User: The target is the histone acetyltransferase HPA2-related acetyltransferase from Sinorhizobium: MLDEGALPFGLVAHDGATYLGSALIIFCDLEERPQYAPWVAAVWVDADHRRRGIGRALVRRAAEATFDLGHDVAYLCALPEKRSFYEAFGWRRVEEDVGPHGLTVLTFSRGV

The starting binder is a nanobody (VHH): QVQLQESGGGSVQAGGSLTLSCAASGYTDNIYITGWFRQAPGKENEGVAAIFRKSGRTTYADSVKGRFTISRDNAKDTVYLRMNSLKPEDTAIYYCASKAWDDDLGDFAIYWGQGTQVTVSS

A model of the two together, with the target as the first chain:
């Protein structure tokens, strides 16, 4: 109990000295939905070095790290126009139009 | 869009206290949540505590509950981590990170500081 705090967790991607992006695994990423946990938060590198494959790799590694810590599902939230990116590699919609930005909650399950 | 700078690290004896600061600059009104993470030699990056900018709601890793307190001062755009009852196991580089709206991306992004070393000797 006292030593089970493996979250929050962070991953950073580099290509040599160039920062490419990061993904965080955190206990709460959407204050309006405390019932969903844990969360993957991911970012993109600026447009000059952006690659969609790097973003997928970071998000996939974050979800797998979540599963290695004993969770069966991971959550993320995204703008509606971004959700197809996540759906293309196995994330599924759970809820739409959450919070002031109208976010979509998606989930990814172990073994998918 | 947002720049973060940690400060307040150093060396202390076990049982001692330190307070870390994470000063934000740039588009700081866009910050949604700020957290502290730490990385010890040979270990994975570990989350420590986080705070929502507007509500002030906090979360803590079980390993630091009761010993560490995260707080913020939005007028100074600074988040603090007060660390009490420090143990050698708390030795790590401590990083702050913020999730913030990035106007150029039209989406949220995560911004990291450069890290500050905390060393706790027995």
């Amino acid at each position: 109990m006292l030593d089970e705090g493996a979250l929050p967790f962070g991953l950073v991607a580099h290509d040599g000295a160039t920062y490419l992006g990061s993904a965080l695994i955190i206990f709460c990423d959407l204050e309006e939905r405390p019932q969903y946990a844990p969360w993957v938060a991911a970012v993109w590198v600026d447009a000059d070095h952006r690659r969609r494959g790097i973003g997928r790799a970071l998000v996939r590694r974050a979800a797998e790290a979540t599963f290695d810590l004993g969770h069966d599902v991971a959550y993320l939230c995204a703008l509606p126009e971004k959700r197809s990116f996540y759906e293309a590699f196995g994330w599924r919609r759970v809820e739409e139009d959450v919070g002031p930005h109208g976010l979509t909650v998606l989930t990814f399950s172990r073994g998918v | 869009q947002v720049q973060l700078q940690e400060s307040g690290g150093g060396s202390v004896q076990a049982g001692g206290s330190l307070t870390l600061s994470c000063a934000a600059s740039g588009y700081t009104d866009n910050i949604y949540i700020t957290g502290w993470f730490r990385q010890a030699p040979g270990k994975e990056n570990e989350g420590v505590a986080a705070i929502f900018r507007k509500s002030g709601r906090t979360t803590y890793a079980d390993s630091v509950k009761g010993r560490f307190t995260i707080s913020r001062d939005n007028a100074k755009d600074t988040v603090y981590l007060r660390m009490n009852s420090l143990k050698p196991e708390d030795t790590a580089i401590y990083y702050c990170a913020s999730k913030a709206w990035d106007d150029d991306l039209g989406d949220f992004a995560i911004y990291w500081g450069q890290g500050t070393q905390v060393t706790v000797s027995s």

Which site are we considering?

Advisor: It spans the target's strands, with nonpolar residues such as L24, I26 and V43, and its loops, including the stretch from F27 to E31. Numbering runs sequentially along each chain, with no antibody scheme. Every structure and binding effect discussed here is computed, not measured.

User: The first round is F52L, in CDR2. What happens?

Advisor: The starting design has no reliable placement on the target, so F52 has no contacts to describe. Predicted affinity stays about level, and the leucine version cannot be placed either. The parent sequence, meaning the best design so far, remains the starting one.

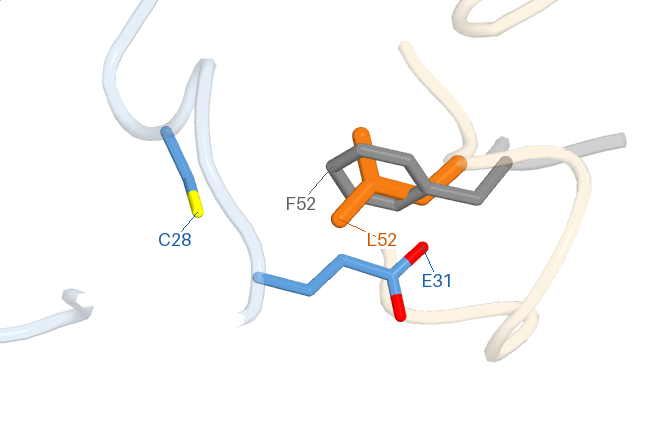
Close-up of F52L, with the old side chain in gray, the new one in orange, and target C28 and E31 in blue. Only one of the repeated predictions is pictured each time, with dashes for its possible hydrogen bonds; the text follows the consensus of the predictions, so the two can differ.

User: What about L105K, in CDR3?

Advisor: Any partners of L105 are likewise unknown. Trading its hydrocarbon side chain for a charged one makes little difference to predicted affinity. The binding mode stays unresolved, and the edit is dropped.

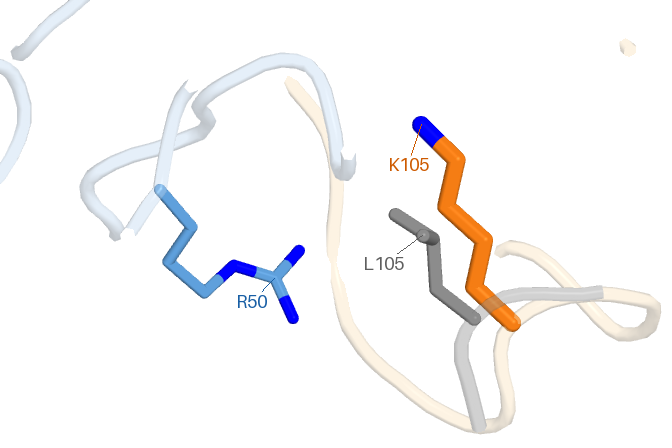
L105K is shown with target R50.

User: And L105F/I110A?

Advisor: This enlarges one CDR3 side chain and trims another, neither with established contacts. Again predicted affinity holds steady. There is still no dependable complex to interpret, so the parent sequence stands.

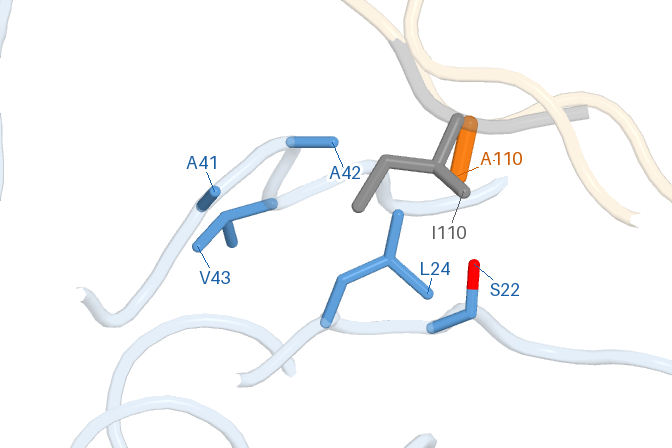
I110A is shown with target S22, L24 and A41 to V43.

User: What does Y32K do in CDR1?

Advisor: Y32 has no assignable contacts. With lysine, predicted affinity rises, and the nanobody takes up a defined position. K32 forms a salt bridge with target D29 and a hydrogen bond to its backbone. A flexible, positively charged side chain probably anchors this acidic loop in a way tyrosine cannot. Y32K enters the parent sequence.

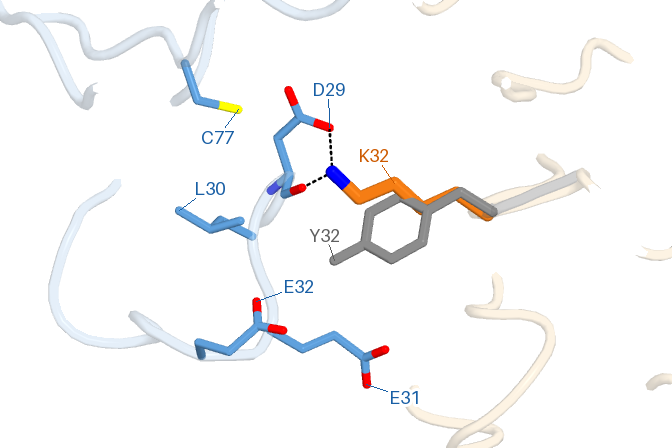
Y32K is shown with target D29 to E32 and C77.

User: Next is R57I/D107I. What are those residues doing?

Advisor: R57 in CDR2 grazes target C28, E31 and P34, while D107 in CDR3 rests against target L79 and forms a salt bridge with K82. Predicted affinity falls sharply, and the binder can no longer be placed reliably. Losing the salt bridge may contribute, but the two edits cannot be judged separately. Neither is kept.

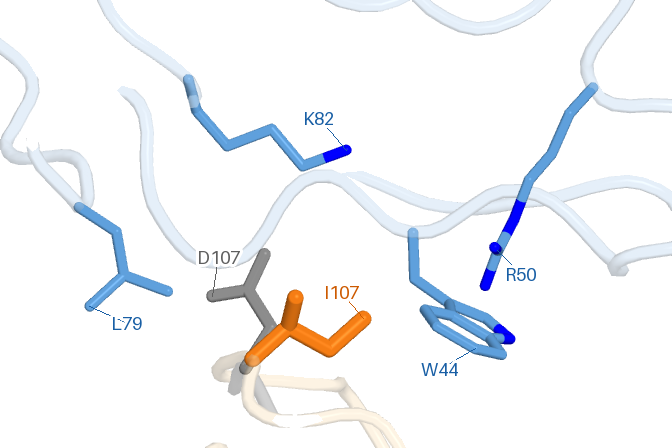
D107I is shown with target W44, R50, L79 and K82.

User: How does F52L/T59N fare?

Advisor: Both are in CDR2, where F52 lies against target C28, D29 and E31, and T59 against F27. This round brings a large rise in predicted affinity. L52 contacts target F27, C28 and E31, and N59 stays on F27. Binder A50 and R57 also come to rest on F27, and binder I33 meets target I26.

CDR2 seems to fit more closely around the F27 ring. F52L alone did little in the starting design, but that lacked K32, so neither edit can claim the credit. Both join the parent sequence.

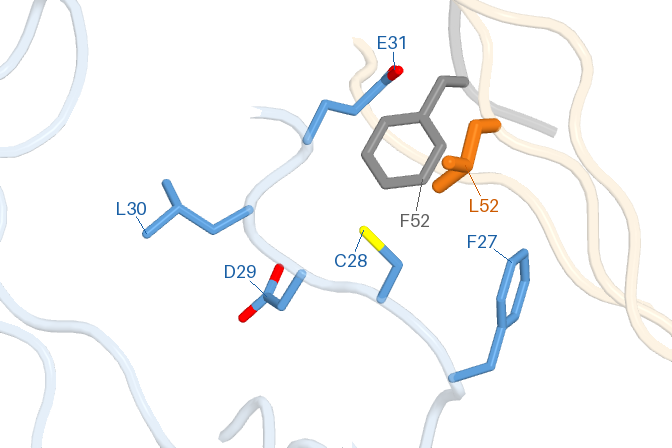
F52L is shown with the target loop from F27 to E31.

User: What comes of K32R/F108W?

Advisor: K32 holds target D29, and F108 in CDR3 sits against target H101 and L103. Predicted affinity falls steeply, leaving no trustworthy arrangement of the complex. Each edit preserves chemical class but adds bulk, so either might overfill its space. The pair is discarded.

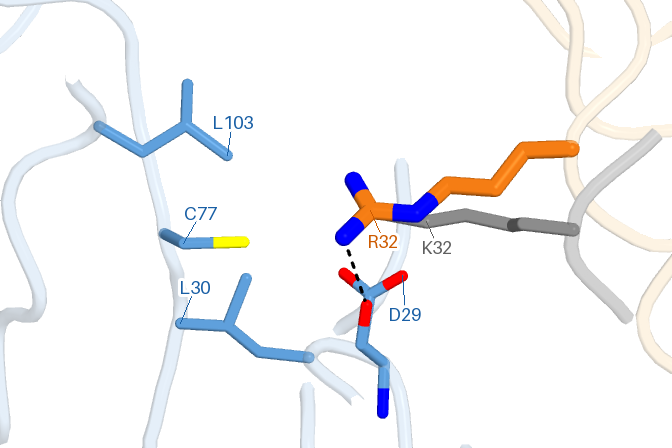
K32R is shown with target D29, L30, C77 and L103.

User: And N59V by itself?

Advisor: N59 leans on target F27. Valine causes a large fall in predicted affinity, and the binding position becomes uncertain. Threonine, similar to valine in shape, allowed a defined complex earlier, which suggests that a polar group matters here. N59 stays.

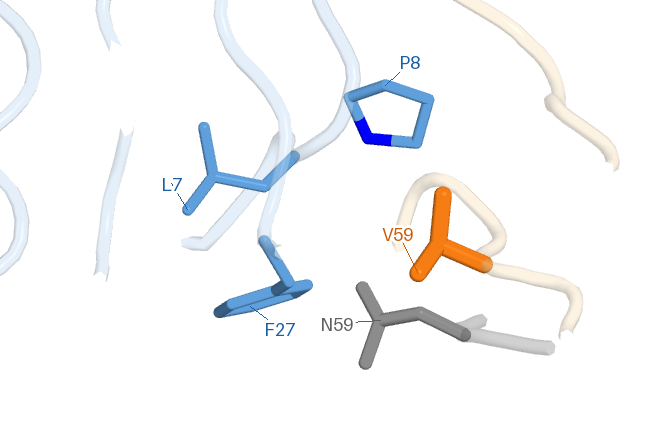
N59V is shown with target L7, P8 and F27.

User: What about I110V?

Advisor: I110 in CDR3 nestles against target A23, L24 and V43. Predicted affinity falls. V110 meets target A42 and W44 instead, and the nanobody shifts. Binder F37 and G47 lose target P8, and binder A50 loses F27, despite gains such as binder N45 on target V12. Isoleucine's extra carbon may help hold the wider interface in register, and the parent sequence keeps it.

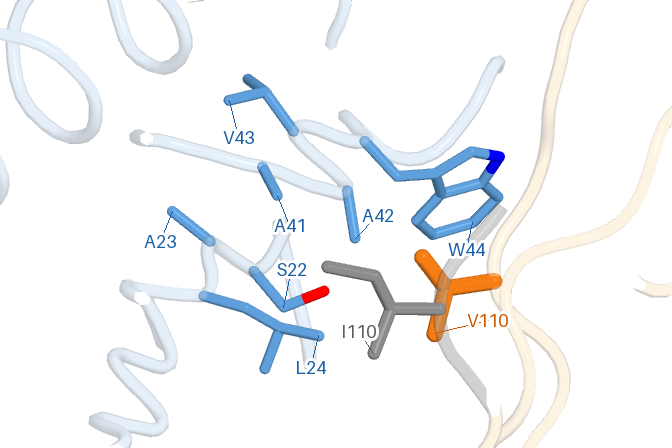
I110V is shown with target S22 to L24 and A41 to W44.

User: What happens with R53H, in CDR2?

Advisor: R53 only brushes target E31. Predicted affinity is essentially unchanged. Histidine makes the same faint contact, so this position probably contributes little. The edit is not carried forward.

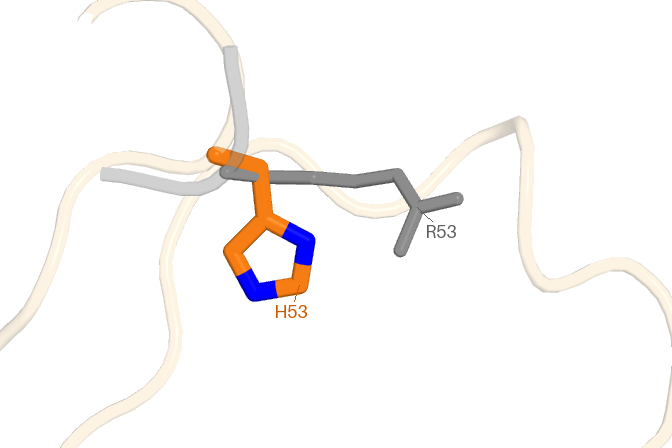
R53H is shown with no target residue close enough to draw.

User: And L52Y/R57K?

Advisor: L52 contacts target F27, C28 and E31, and R57 also lies on F27. Here predicted affinity falls a long way. Y52 keeps C28 and E31 but loses F27, K57 finds no consistent partner, and binder A50 leaves F27 too. Disrupted packing around that ring is the likely cause, though either edit could be responsible. Both are dropped.

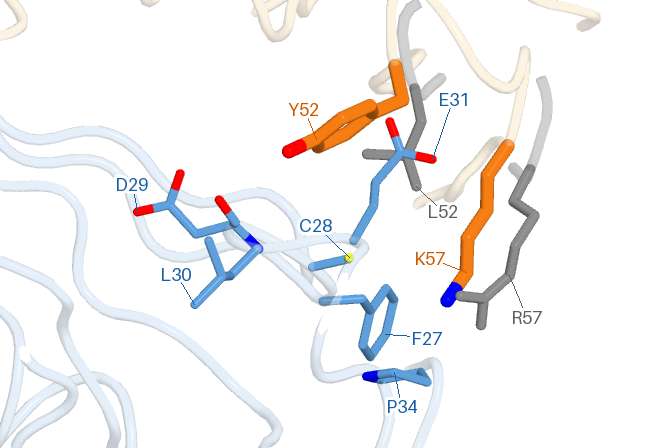
L52Y/R57K is shown with target F27 to E31 and P34.

User: How about N59T/I110L?

Advisor: N59 touches target F27, and I110 touches target A23, L24 and V43. The result is a steep fall in predicted affinity. T59 retains F27, but L110 merely skims target S22. Binder A50 and L52 lose F27 and binder F37 loses target F9, although binder K54 gains a backbone hydrogen bond to target E31.

Leucine's different branching may fit the strands poorly, but its effect is entangled with the reversal at position 59. The parent sequence is unchanged.

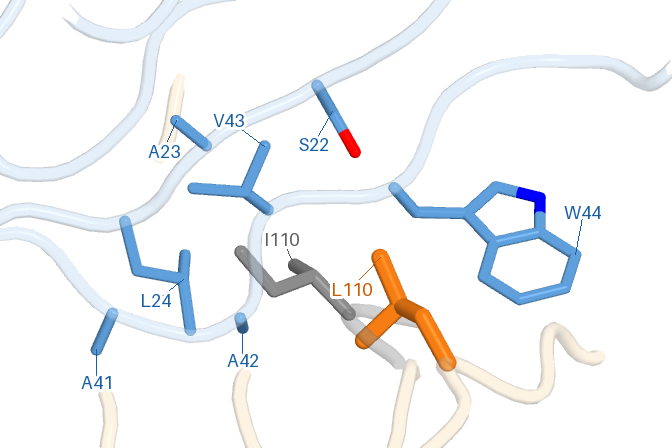
I110L is shown with target S22 to L24 and A41 to W44.

User: What does K32Y do in this background?

Advisor: It restores the starting residue where K32 bonds to both the side chain and backbone of target D29. Predicted affinity falls. Y32 makes only glancing contact with target D29 and H101. This single edit supports the idea that lysine's salt bridge and hydrogen bond still matter after the CDR2 edits, and K32 is retained.

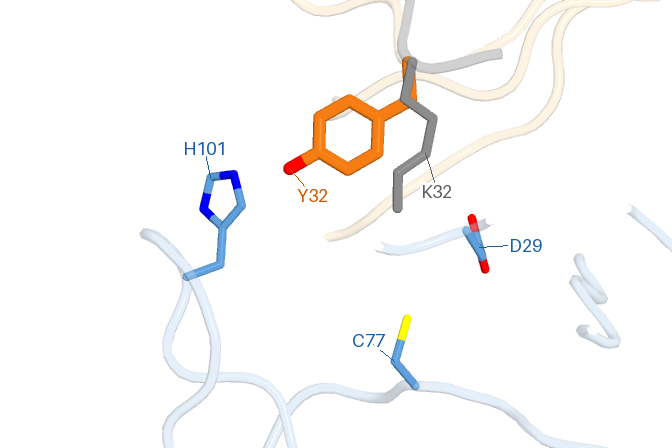
K32Y is shown with target D29, C77 and H101.

User: What about K99Y, in CDR3?

Advisor: K99 lies against target D29 and A41 and forms its own salt bridge with D29. Predicted affinity falls heavily. Y99 still touches both and adds packing and a backbone hydrogen bond at target A42, but the salt bridge is gone. Elsewhere, binder A50, I110 and W112 lose target F27, V43 and V12, respectively.

New contacts, including a salt bridge from binder R57 to target E4, apparently cannot offset the missing charge and disturbed packing. K99 stays.

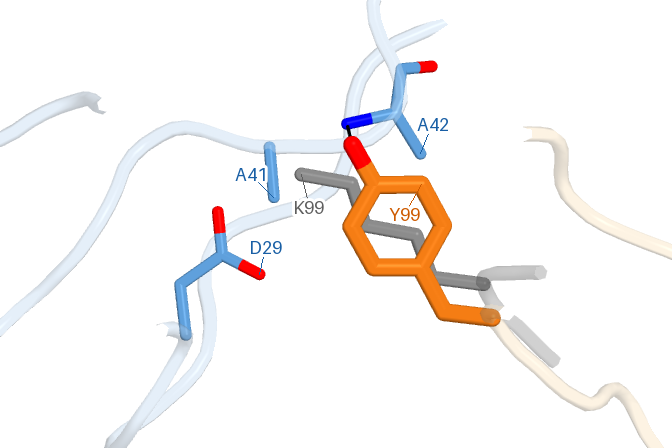
K99Y is shown with target D29, A41 and A42.

User: And S55V/D107L?

Advisor: S55 in CDR2 hydrogen-bonds to target E31, and D107 touches target L79 while pairing with K82. Predicted affinity falls sharply, with no dependable placement remaining. Neither new side chain can make those polar interactions, a plausible explanation that does not tell us which loss matters more. Both edits are set aside.

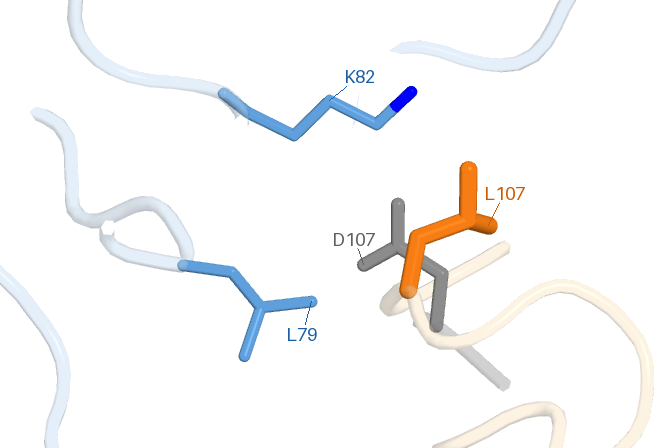
D107L is shown with target L79 and K82.

User: What happens with I33F, in CDR1?

Advisor: I33 rests on target I26. Predicted affinity rises. F33 keeps I26 and also reaches target L24 and A41, so the larger ring probably covers this nonpolar patch more fully. Binder A50 gains target I26 and the backbone of binder K54 hydrogen-bonds to target E31, while binder K99 gives up A41. I33F joins the parent sequence.

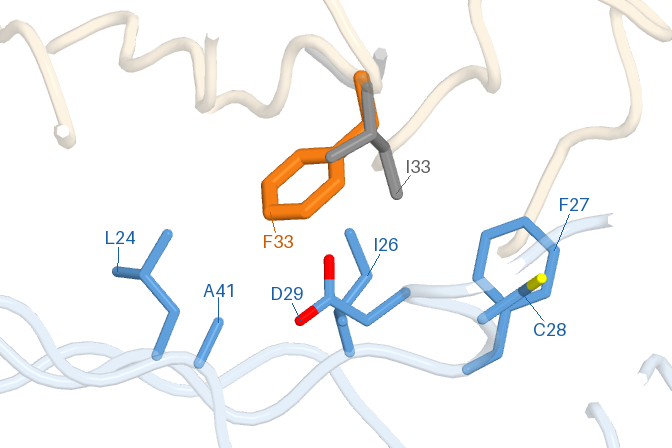
I33F is shown with target L24, I26 to D29 and A41.

User: Which design is best overall?

Advisor: The one carrying Y32K/I33F/F52L/T59N, with a confidently modelled interface and predicted affinity far above the start: QVQLQESGGGSVQAGGSLTLSCAASGYTDNIKFTGWFRQAPGKENEGVAAILRKSGRTNYADSVKGRFTISRDNAKDTVYLRMNSLKPEDTAIYYCASKAWDDDLGDFAIYWGQGTQVTVSS

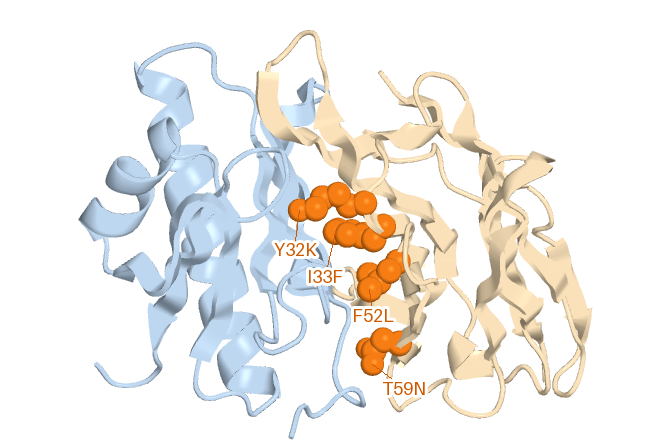
The whole final complex, with the target in pale blue, the binder in pale orange and side chains that differ from the start as orange spheres.

User: So what does this target want from a binder?

Advisor: The predictions favor lysines at binder positions 32 and 99, both paired with target D29. Beside them, they favor well-fitted nonpolar side chains on the target's strands: phenylalanine at 33 over L24, I26 and A41, and isoleucine at 110 over L24 and V43. Around target F27, the preferred binder combination is L52, R57 and a polar N59, the last two also bonding to target E4 in the final model.

Other binder contacts look worth preserving, though no single edit tests them: S55 with target E31, D107 with target K82, and W101 and F108 around target H101. The same goes for the framework, where F37 and W112 meet target L24 and E44 pairs with target R61.

The predictions argue against tyrosine in place of either lysine and against valine at 59 or 110. They also disfavor combinations that swap polar partners for hydrocarbons or loosen the packing around target F27. Even conservative edits deserve caution, since I110V and K32R/F108W both lower predicted affinity.